Designing a minibinder against a SecDF P1 head subdomain protein

The target is a SecDF P1 head subdomain domain-containing protein from Myxococcia, possibly just one domain of it.

Target sequence: MSPRFRSFALRLVSTNPKAQRFSSWESGEIFPLSSRILLSGRHLREVRLLPDVRTGRPLIHLALRAGAKRRFALMTRRHKGRILAIVVGGKVVLAAPIYAQITSGILRIRLQKTQHIRRVYALITGR

Starting binder sequence: MTREEIYQEAEDLFFDFTGDPSKLSEKEKKEIFKEYLTYLMKKEGVKFSKKEIDEYFKKFLDTL

In silico complex, binder last:
């Protein structure tokens, strides 16, 4: 039985000023996001809450399923220079420009507040 | 944000959004790191000199 992950989406920041607006978990920023969901929880193979080796603070390790890994690599090449947003529970956990093609199928989530990263983890894993 | 905090965030963004830095040349790592640092400098309204950027990149390489 494959694990089920939820409440997770990748979207690009939209250039359309009328795009749906999403608030952030921590920054107070509001992002207009494309309606296209590039990847969702169904594309995740593994979600782990791990200590950051540099700080000891928890981070979330996300691994994509094999088919999604290739799709994500193509997407990050095509959309280089665009801002990619990770959305969990309808709010942005991270938005940053794509400056390299991502071929590893690995993404990481960091948040400043421990209660936020634990809540985000719970939302993705259904726990 | 302090200069050190901006550096730390640039390092975090690089690590989180590059995946596997072992597959990148030093030149590619430098370009990507500088892009994230520049992005954050603009976002925070802070400027680093070229010398400061080069020094922070050397520090960054030591963490990889």
């Amino acid at each position: 039985m494959s694990p089920r992950f939820r409440s997770f989406a990748l979207r690009l920041v939209s250039t359309n000023p009328k795009a749906q607006r999403f608030s952030s978990w921590e920054s107070g920023e509001i992002f207009p996001l494309s309606s296209r969901i590039l990847l969702s929880g169904r594309h995740l193979r593994e979600v782990r809450l791990l200590p950051d080796v540099r700080t000891g603070r928890p981070l979330i390790h996300l691994a994509l399923r094999a088919g999604a890994k290739r799709r994500f690599a193509l997407m990050t090449r095509r959309h280089k220079g665009r801002i990619l947003a990770i959305v969990v529970g309808g709010k942005v956990v991270l938005a940053a420009p794509i400056y390299a093609q991502i071929t590893s199928g690995i993404l990481r989530i960091r948040l400043q507040k421990t209660q936020h990263i634990r809540r985000v983890y719970a939302l993705i894993t259904g726990r | 944000m302090t200069r050190e905090e901006i550096y730390q965030e640039a390092e975090d963004l690089f690590f989180d959004f590059t995946g596997d830095p072992s597959k990148l040349s030093e030149k590619e790592k430098k370009e990507i790191f500088k892009e994230y640092l520049t992005y954050l400098m603009k976002k925070e309204g802070v400027k680093f000199s070229k010398k400061e950027i080069d020094e922070y990149f050397k520090k960054f390489l030591d963490t990889l």

All structures and effects on binding described here come from computational prediction, not laboratory measurement.

The first step makes two edits to the binder, D12S and Y39H. With both in place, predicted binding falls sharply. D12 forms salt bridges with the target's R54 and R110, and Y39 rests against the target's P97. Serine gives up the charge and histidine offers a smaller, more polar ring, so either may explain why the variant finds no reliable pose. The starting sequence remains the working design.

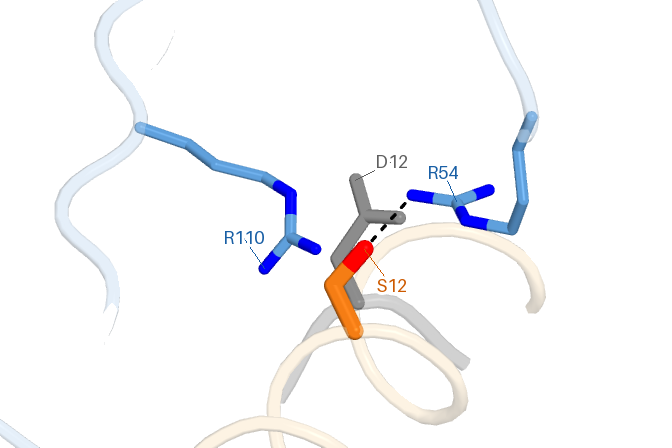
D12S beside the target's R54 and R110, with the old side chain gray, the new one orange and target residues blue. Here and below, any dashes link polar atoms that lie close in one sampled model; the description keeps to bonds found in a majority of the models.

Next come D16A and T18N, which strengthen the predicted association relative to the working design. In the first helix, D16 formed a salt bridge with the target's R110. A16 instead packs against the target's L94 and makes a backbone hydrogen bond with its R108, suggesting that a small side chain lets the two backbones approach. Loop residue N18 grazes the target's Y99, S104 and I106, where threonine had no lasting contact. Credit cannot be divided between the edits, and both are carried forward.

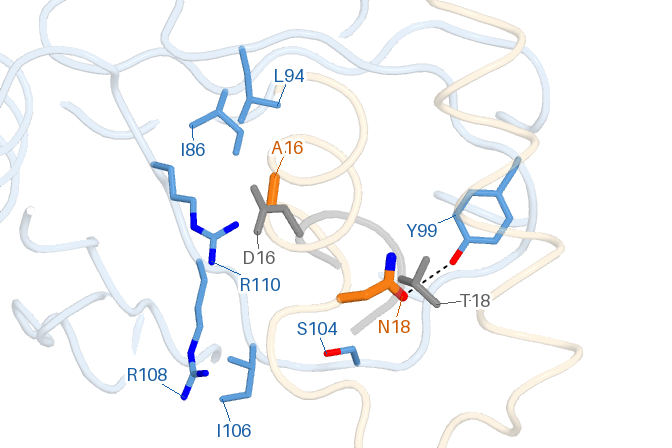
D16A and T18N among target residues including L94, Y99, I106, R108 and R110.

For the T38I variant, the modelled interface binds about the same. Neither threonine nor isoleucine at this position in the second helix keeps contact with the target, so the added hydrophobic surface has no evident partner. The edit is not kept.

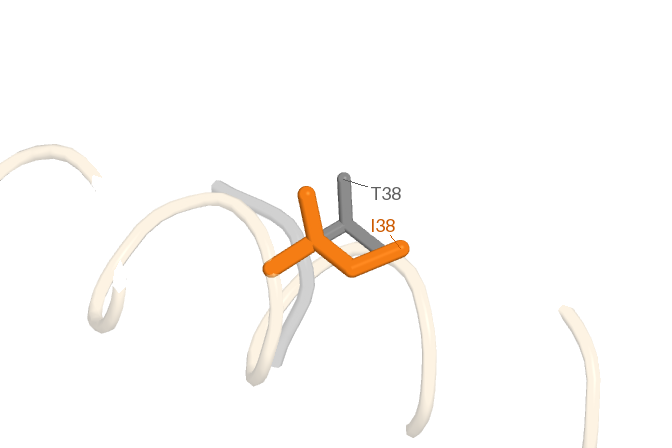
T38I, with no target residue near enough to be drawn.

With D12E and K43D in place, predicted binding falls steeply. Glutamate retains the charge that D12 presents to the target's R54 and R110, but its extra carbon may misplace it. K43D turns a salt bridge with the target's E29 into a possible repulsion. No dependable pose emerges to separate these explanations, and both edits are dropped.

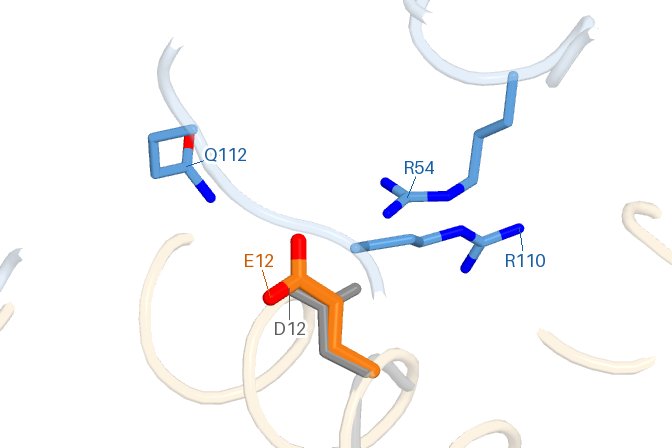
D12E laid onto the earlier design's pose, near the target's R54, R110 and Q112.

Relative to the working design, E35Q hardly alters the predicted association. Both side chains lie against the target's Y99, a contact that apparently needs no charge. E35 stays.

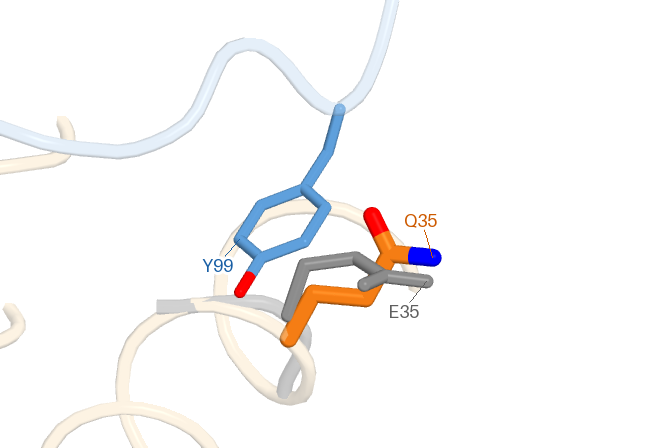
E35Q beside the target's Y99.

For the variant with A16E and F17T, the modelled interface binds far worse. F17 fills a hydrophobic patch that includes the target's L84, I86, L94, A96 and I102, which small, polar threonine could hardly cover. Glutamate also brings bulk and charge to where A16 meets the target's L94. Either change could account for the loss of a credible pose, and neither is kept.

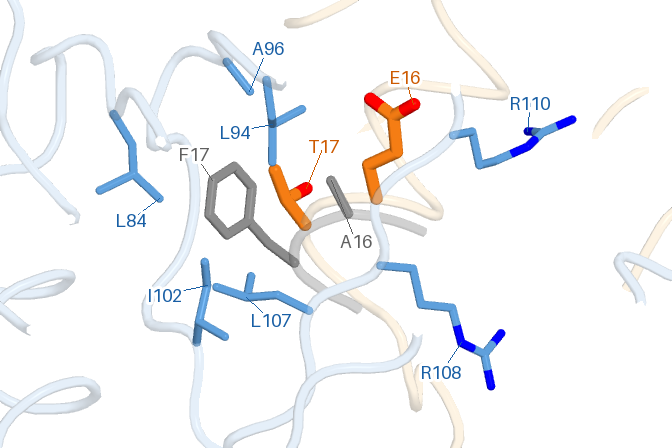
F17T and A16E with target residues including L84, L94, A96, I102 and R108.

With Q8K and F15L in place, predicted binding falls. Q8 hydrogen bonds to the target's R54, whereas lysine, positive like arginine, makes no stable contact. L15 packs against the target's R54 and R110 but lacks the backbone hydrogen bond that F15 makes with its R108. The new packing seems not to repay the lost bonds, and the pair is discarded.

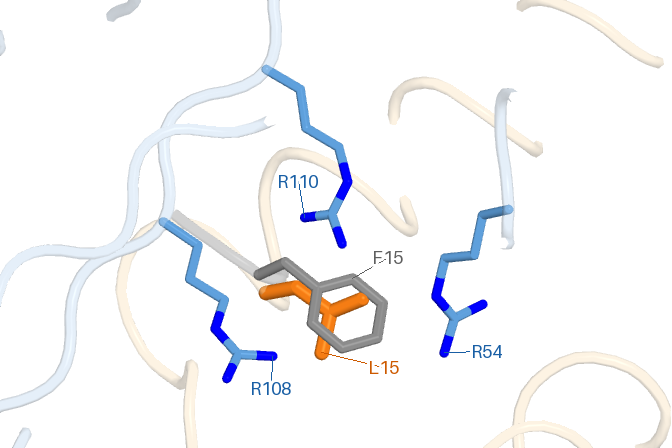
F15L near the target's R54, R108 and R110.

Relative to the working design, I32V and Y36E greatly weaken the predicted association. I32 touches the target's Y99, and Y36 lies across its A96, P97 and Y99. Shortening one side chain and replacing the other's ring with a charge probably strips away this largely nonpolar packing. The variant has no trustworthy pose and is set aside.

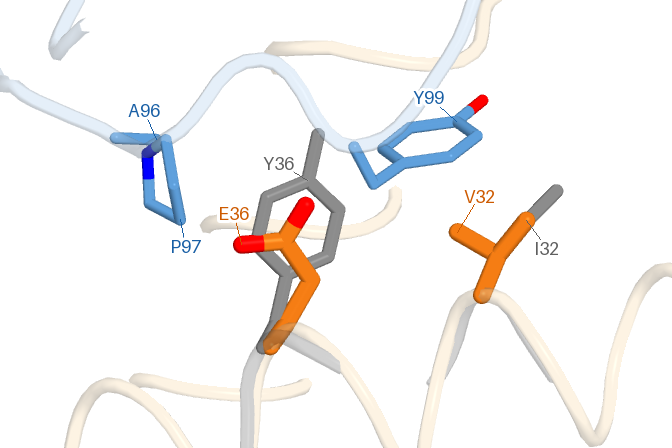
Y36E and I32V laid onto the earlier design's pose, near the target's A96, P97 and Y99.

For the L13I variant, the modelled interface binds better. Leucine packed against the target's L94 and A96, while isoleucine keeps only A96 in this model, and the binder's F17 also loses some contacts. The contacts therefore do not explain the gain, although the branched side chain may suit the local shape. L13I joins the working design.

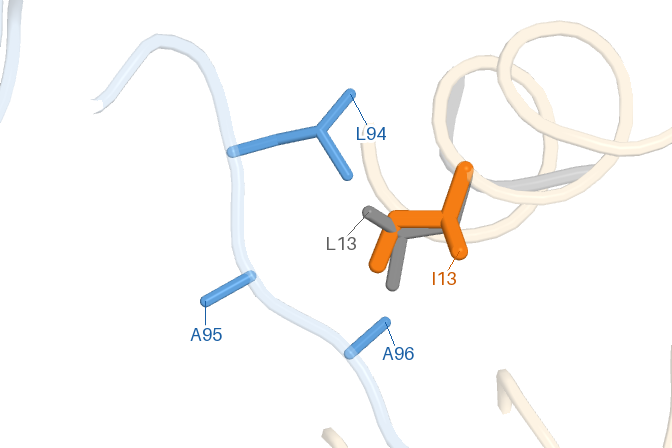
L13I beside the target's L94, A95 and A96.

With Q8F and Y36Q in place, predicted binding stays roughly level. F8 trades a hydrogen bond to the target's R54 for packing against it, as aromatic rings often do with arginine. Position 36 shifts its contact from the target's A96 to Y99, and the binder's E35 gains a backbone hydrogen bond to that tyrosine. The edits may be individually neutral or may offset each other. Neither is adopted.

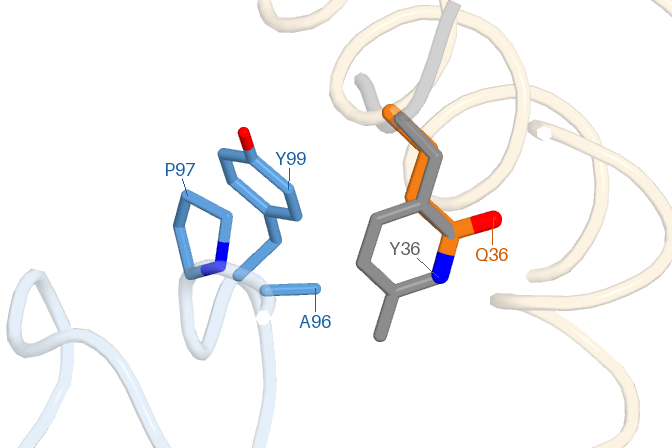
Y36Q near the target's A96, P97 and Y99.

Relative to the working design, K27E and I32L strengthen the predicted association. Position 27 has no steady target contact with either charge. L32 reaches the target's Y99, which I32 had ceased to touch. The binder's Y36 regains packing and a hydrogen bond at the target's P97, and its F17 again meets the target's A96. Leucine may seat the second helix better, but a contribution from K27E cannot be excluded. Both are carried forward.

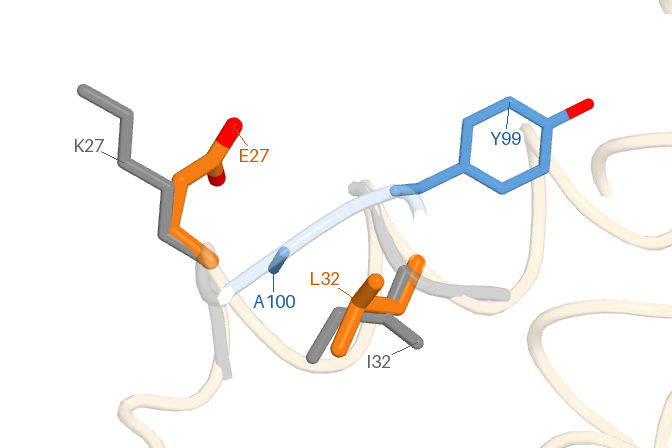
I32L and K27E, with the target's Y99 and A100.

For the variant with D12E and F17E, the modelled interface binds much worse. F17E puts a charge where the ring packs on the target's L84, L94, A96 and I102, and burying an unpaired charge is costly. D12E may also disturb the salt bridges to the target's R54 and R110. No convincing pose is found, and the pair is rejected.

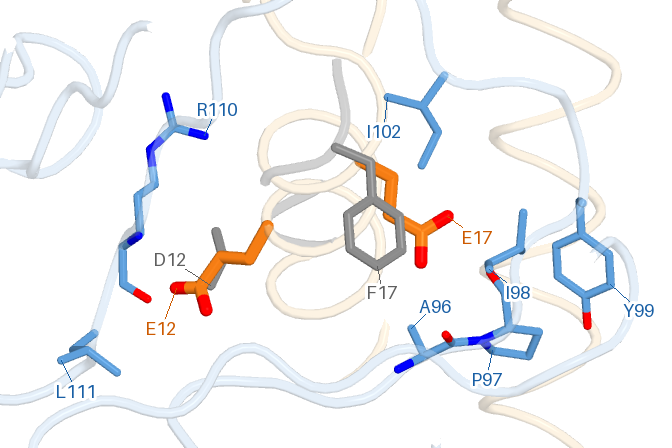
F17E and D12E laid onto the earlier design's pose, near target residues including A96, I102 and R110.

With T38I in place, now in the updated working design, predicted binding stays about level. Position 38 still makes no lasting contact. The binder's Q8, E11 and D12 lose some interactions with the target's R54, without apparent cost. T38 stays.

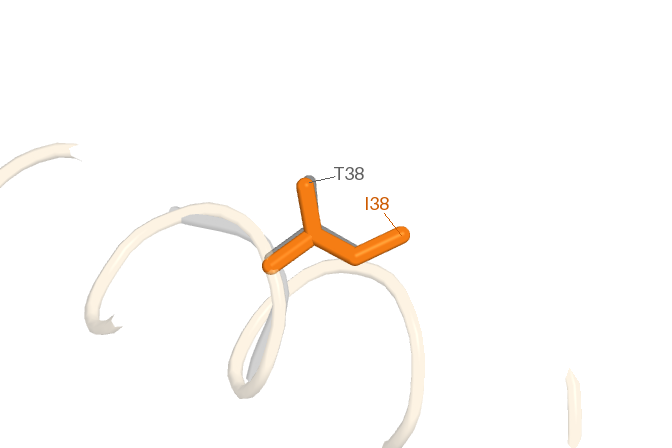
T38I, with no target residue within drawing distance.

Relative to the working design, D20H greatly weakens the predicted association. Both aspartate and histidine at this loop position pack against the target's I106, so the contacts do not account for the drop. Aspartate may help shape the loop or complement the target's many positive charges. D20 is retained.

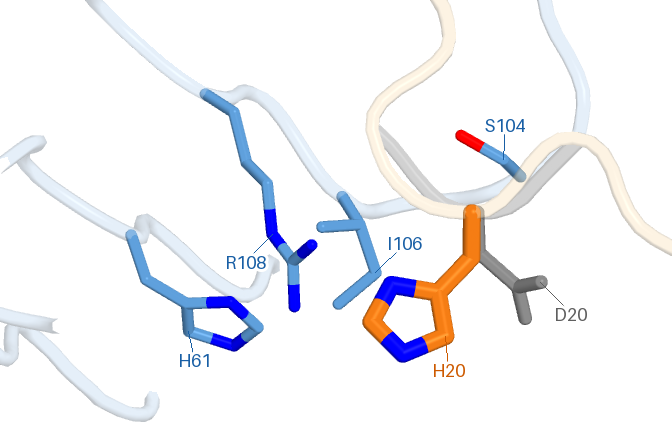
D20H near the target's H61, S104, I106 and R108.

For the variant with F15Y and K43R, the modelled interface binds much as before. Tyrosine preserves the backbone hydrogen bond to the target's R108, while R43 loses the salt bridge to its E29. That bridge therefore appears dispensable, unless tyrosine compensates. The working design is unchanged.

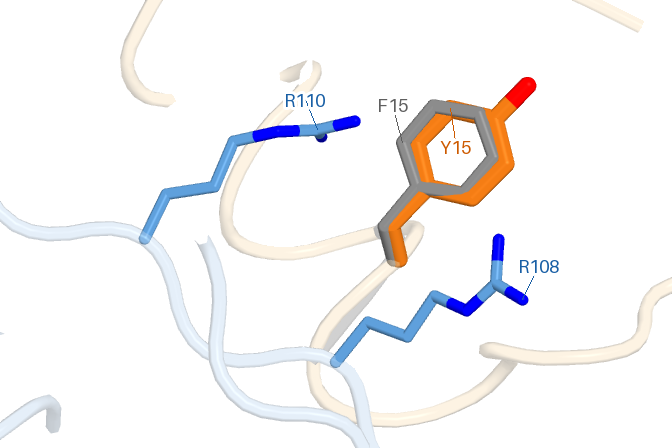
F15Y beside the target's R108 and R110.

With Y36Q alone in place, predicted binding falls sharply. Glutamine still touches the target's Y99 but loses both the packing on its P97 and the hydrogen bond to that residue's backbone. Y36 had neither contact when this edit was tolerated alongside Q8F, so it may now have more to lose. Alternatively, F8 may have masked the cost. Y36 stays.

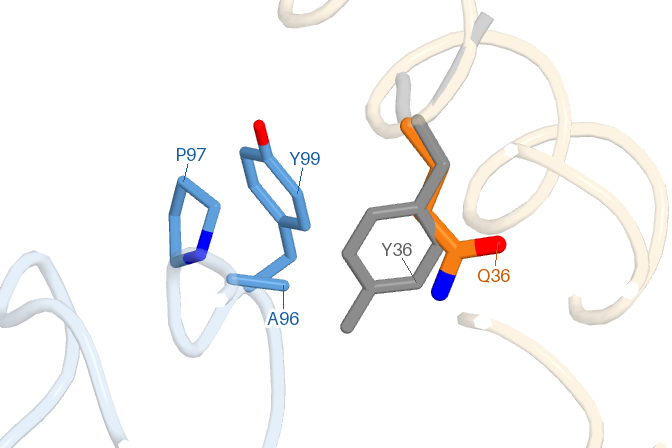
Y36Q beside the target's A96, P97 and Y99.

Relative to the working design, A16E and Y36V severely weaken the predicted association. Glutamate may crowd the close approach of A16 to the target's L94 and R108. Valine has neither the hydroxyl nor the broad ring that Y36 presents to the target's P97 and Y99. The variant adopts no reliable pose, and both edits are dropped.

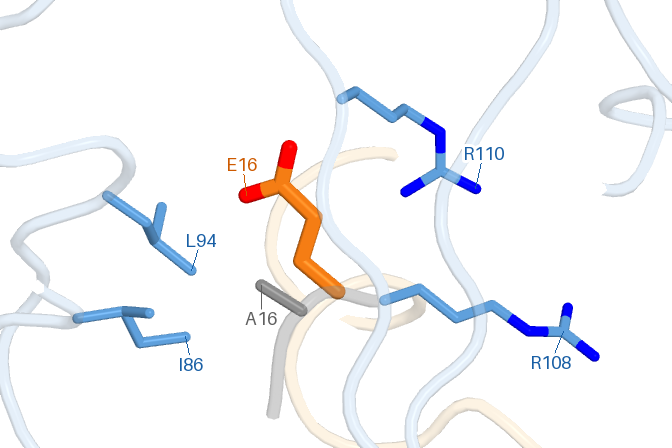
A16E near the target's I86, L94, R108 and R110.

The best design overall carries L13I, D16A, T18N, K27E and I32L. It is predicted to bind far better than the starting design, with a confidently modelled interface.

Final binder sequence: MTREEIYQEAEDIFFAFNGDPSKLSEEEKKELFKEYLTYLMKKEGVKFSKKEIDEYFKKFLDTL

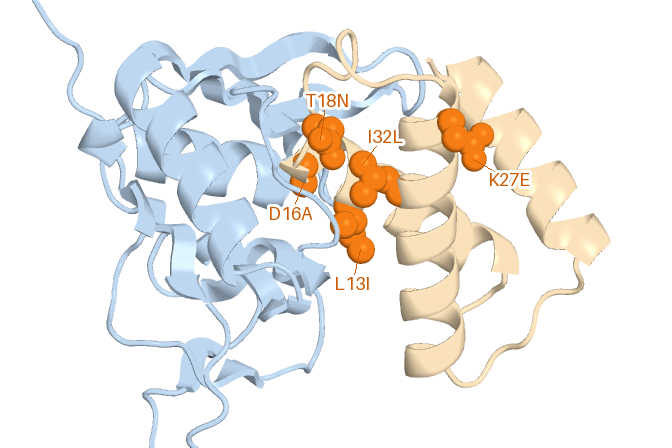
The final complex, with the target pale blue, the binder pale orange and side chains that differ from the start shown as orange spheres.

The predictions favor a hydrophobic center on the binder's first helix, with isoleucine at 13, a small alanine at 16 and phenylalanine at 17 covering the target's L84, L94, A96 and I102. Beside it, binder positions 15 and 16 make backbone hydrogen bonds with the target's R108, as G19 does with its I106. The acidic E11 and D12 meet the target's R54, D12 also pairs with its R110, and loop position 20 prefers aspartate to histidine. On the second helix, the models favor leucine at 32 and tyrosines at 36 and 39 over the target's P97 and Y99, while positions 35 and 38 tolerate the edits tried.

The clearest edits to avoid are D20H and, in this final setting, Y36Q, since each lowers predicted binding greatly on its own. Polar or charged replacements for the binder's F17, glutamate at 16, replacements for D12 and an acid at 43 also look unfavorable, though each was tried only alongside another edit.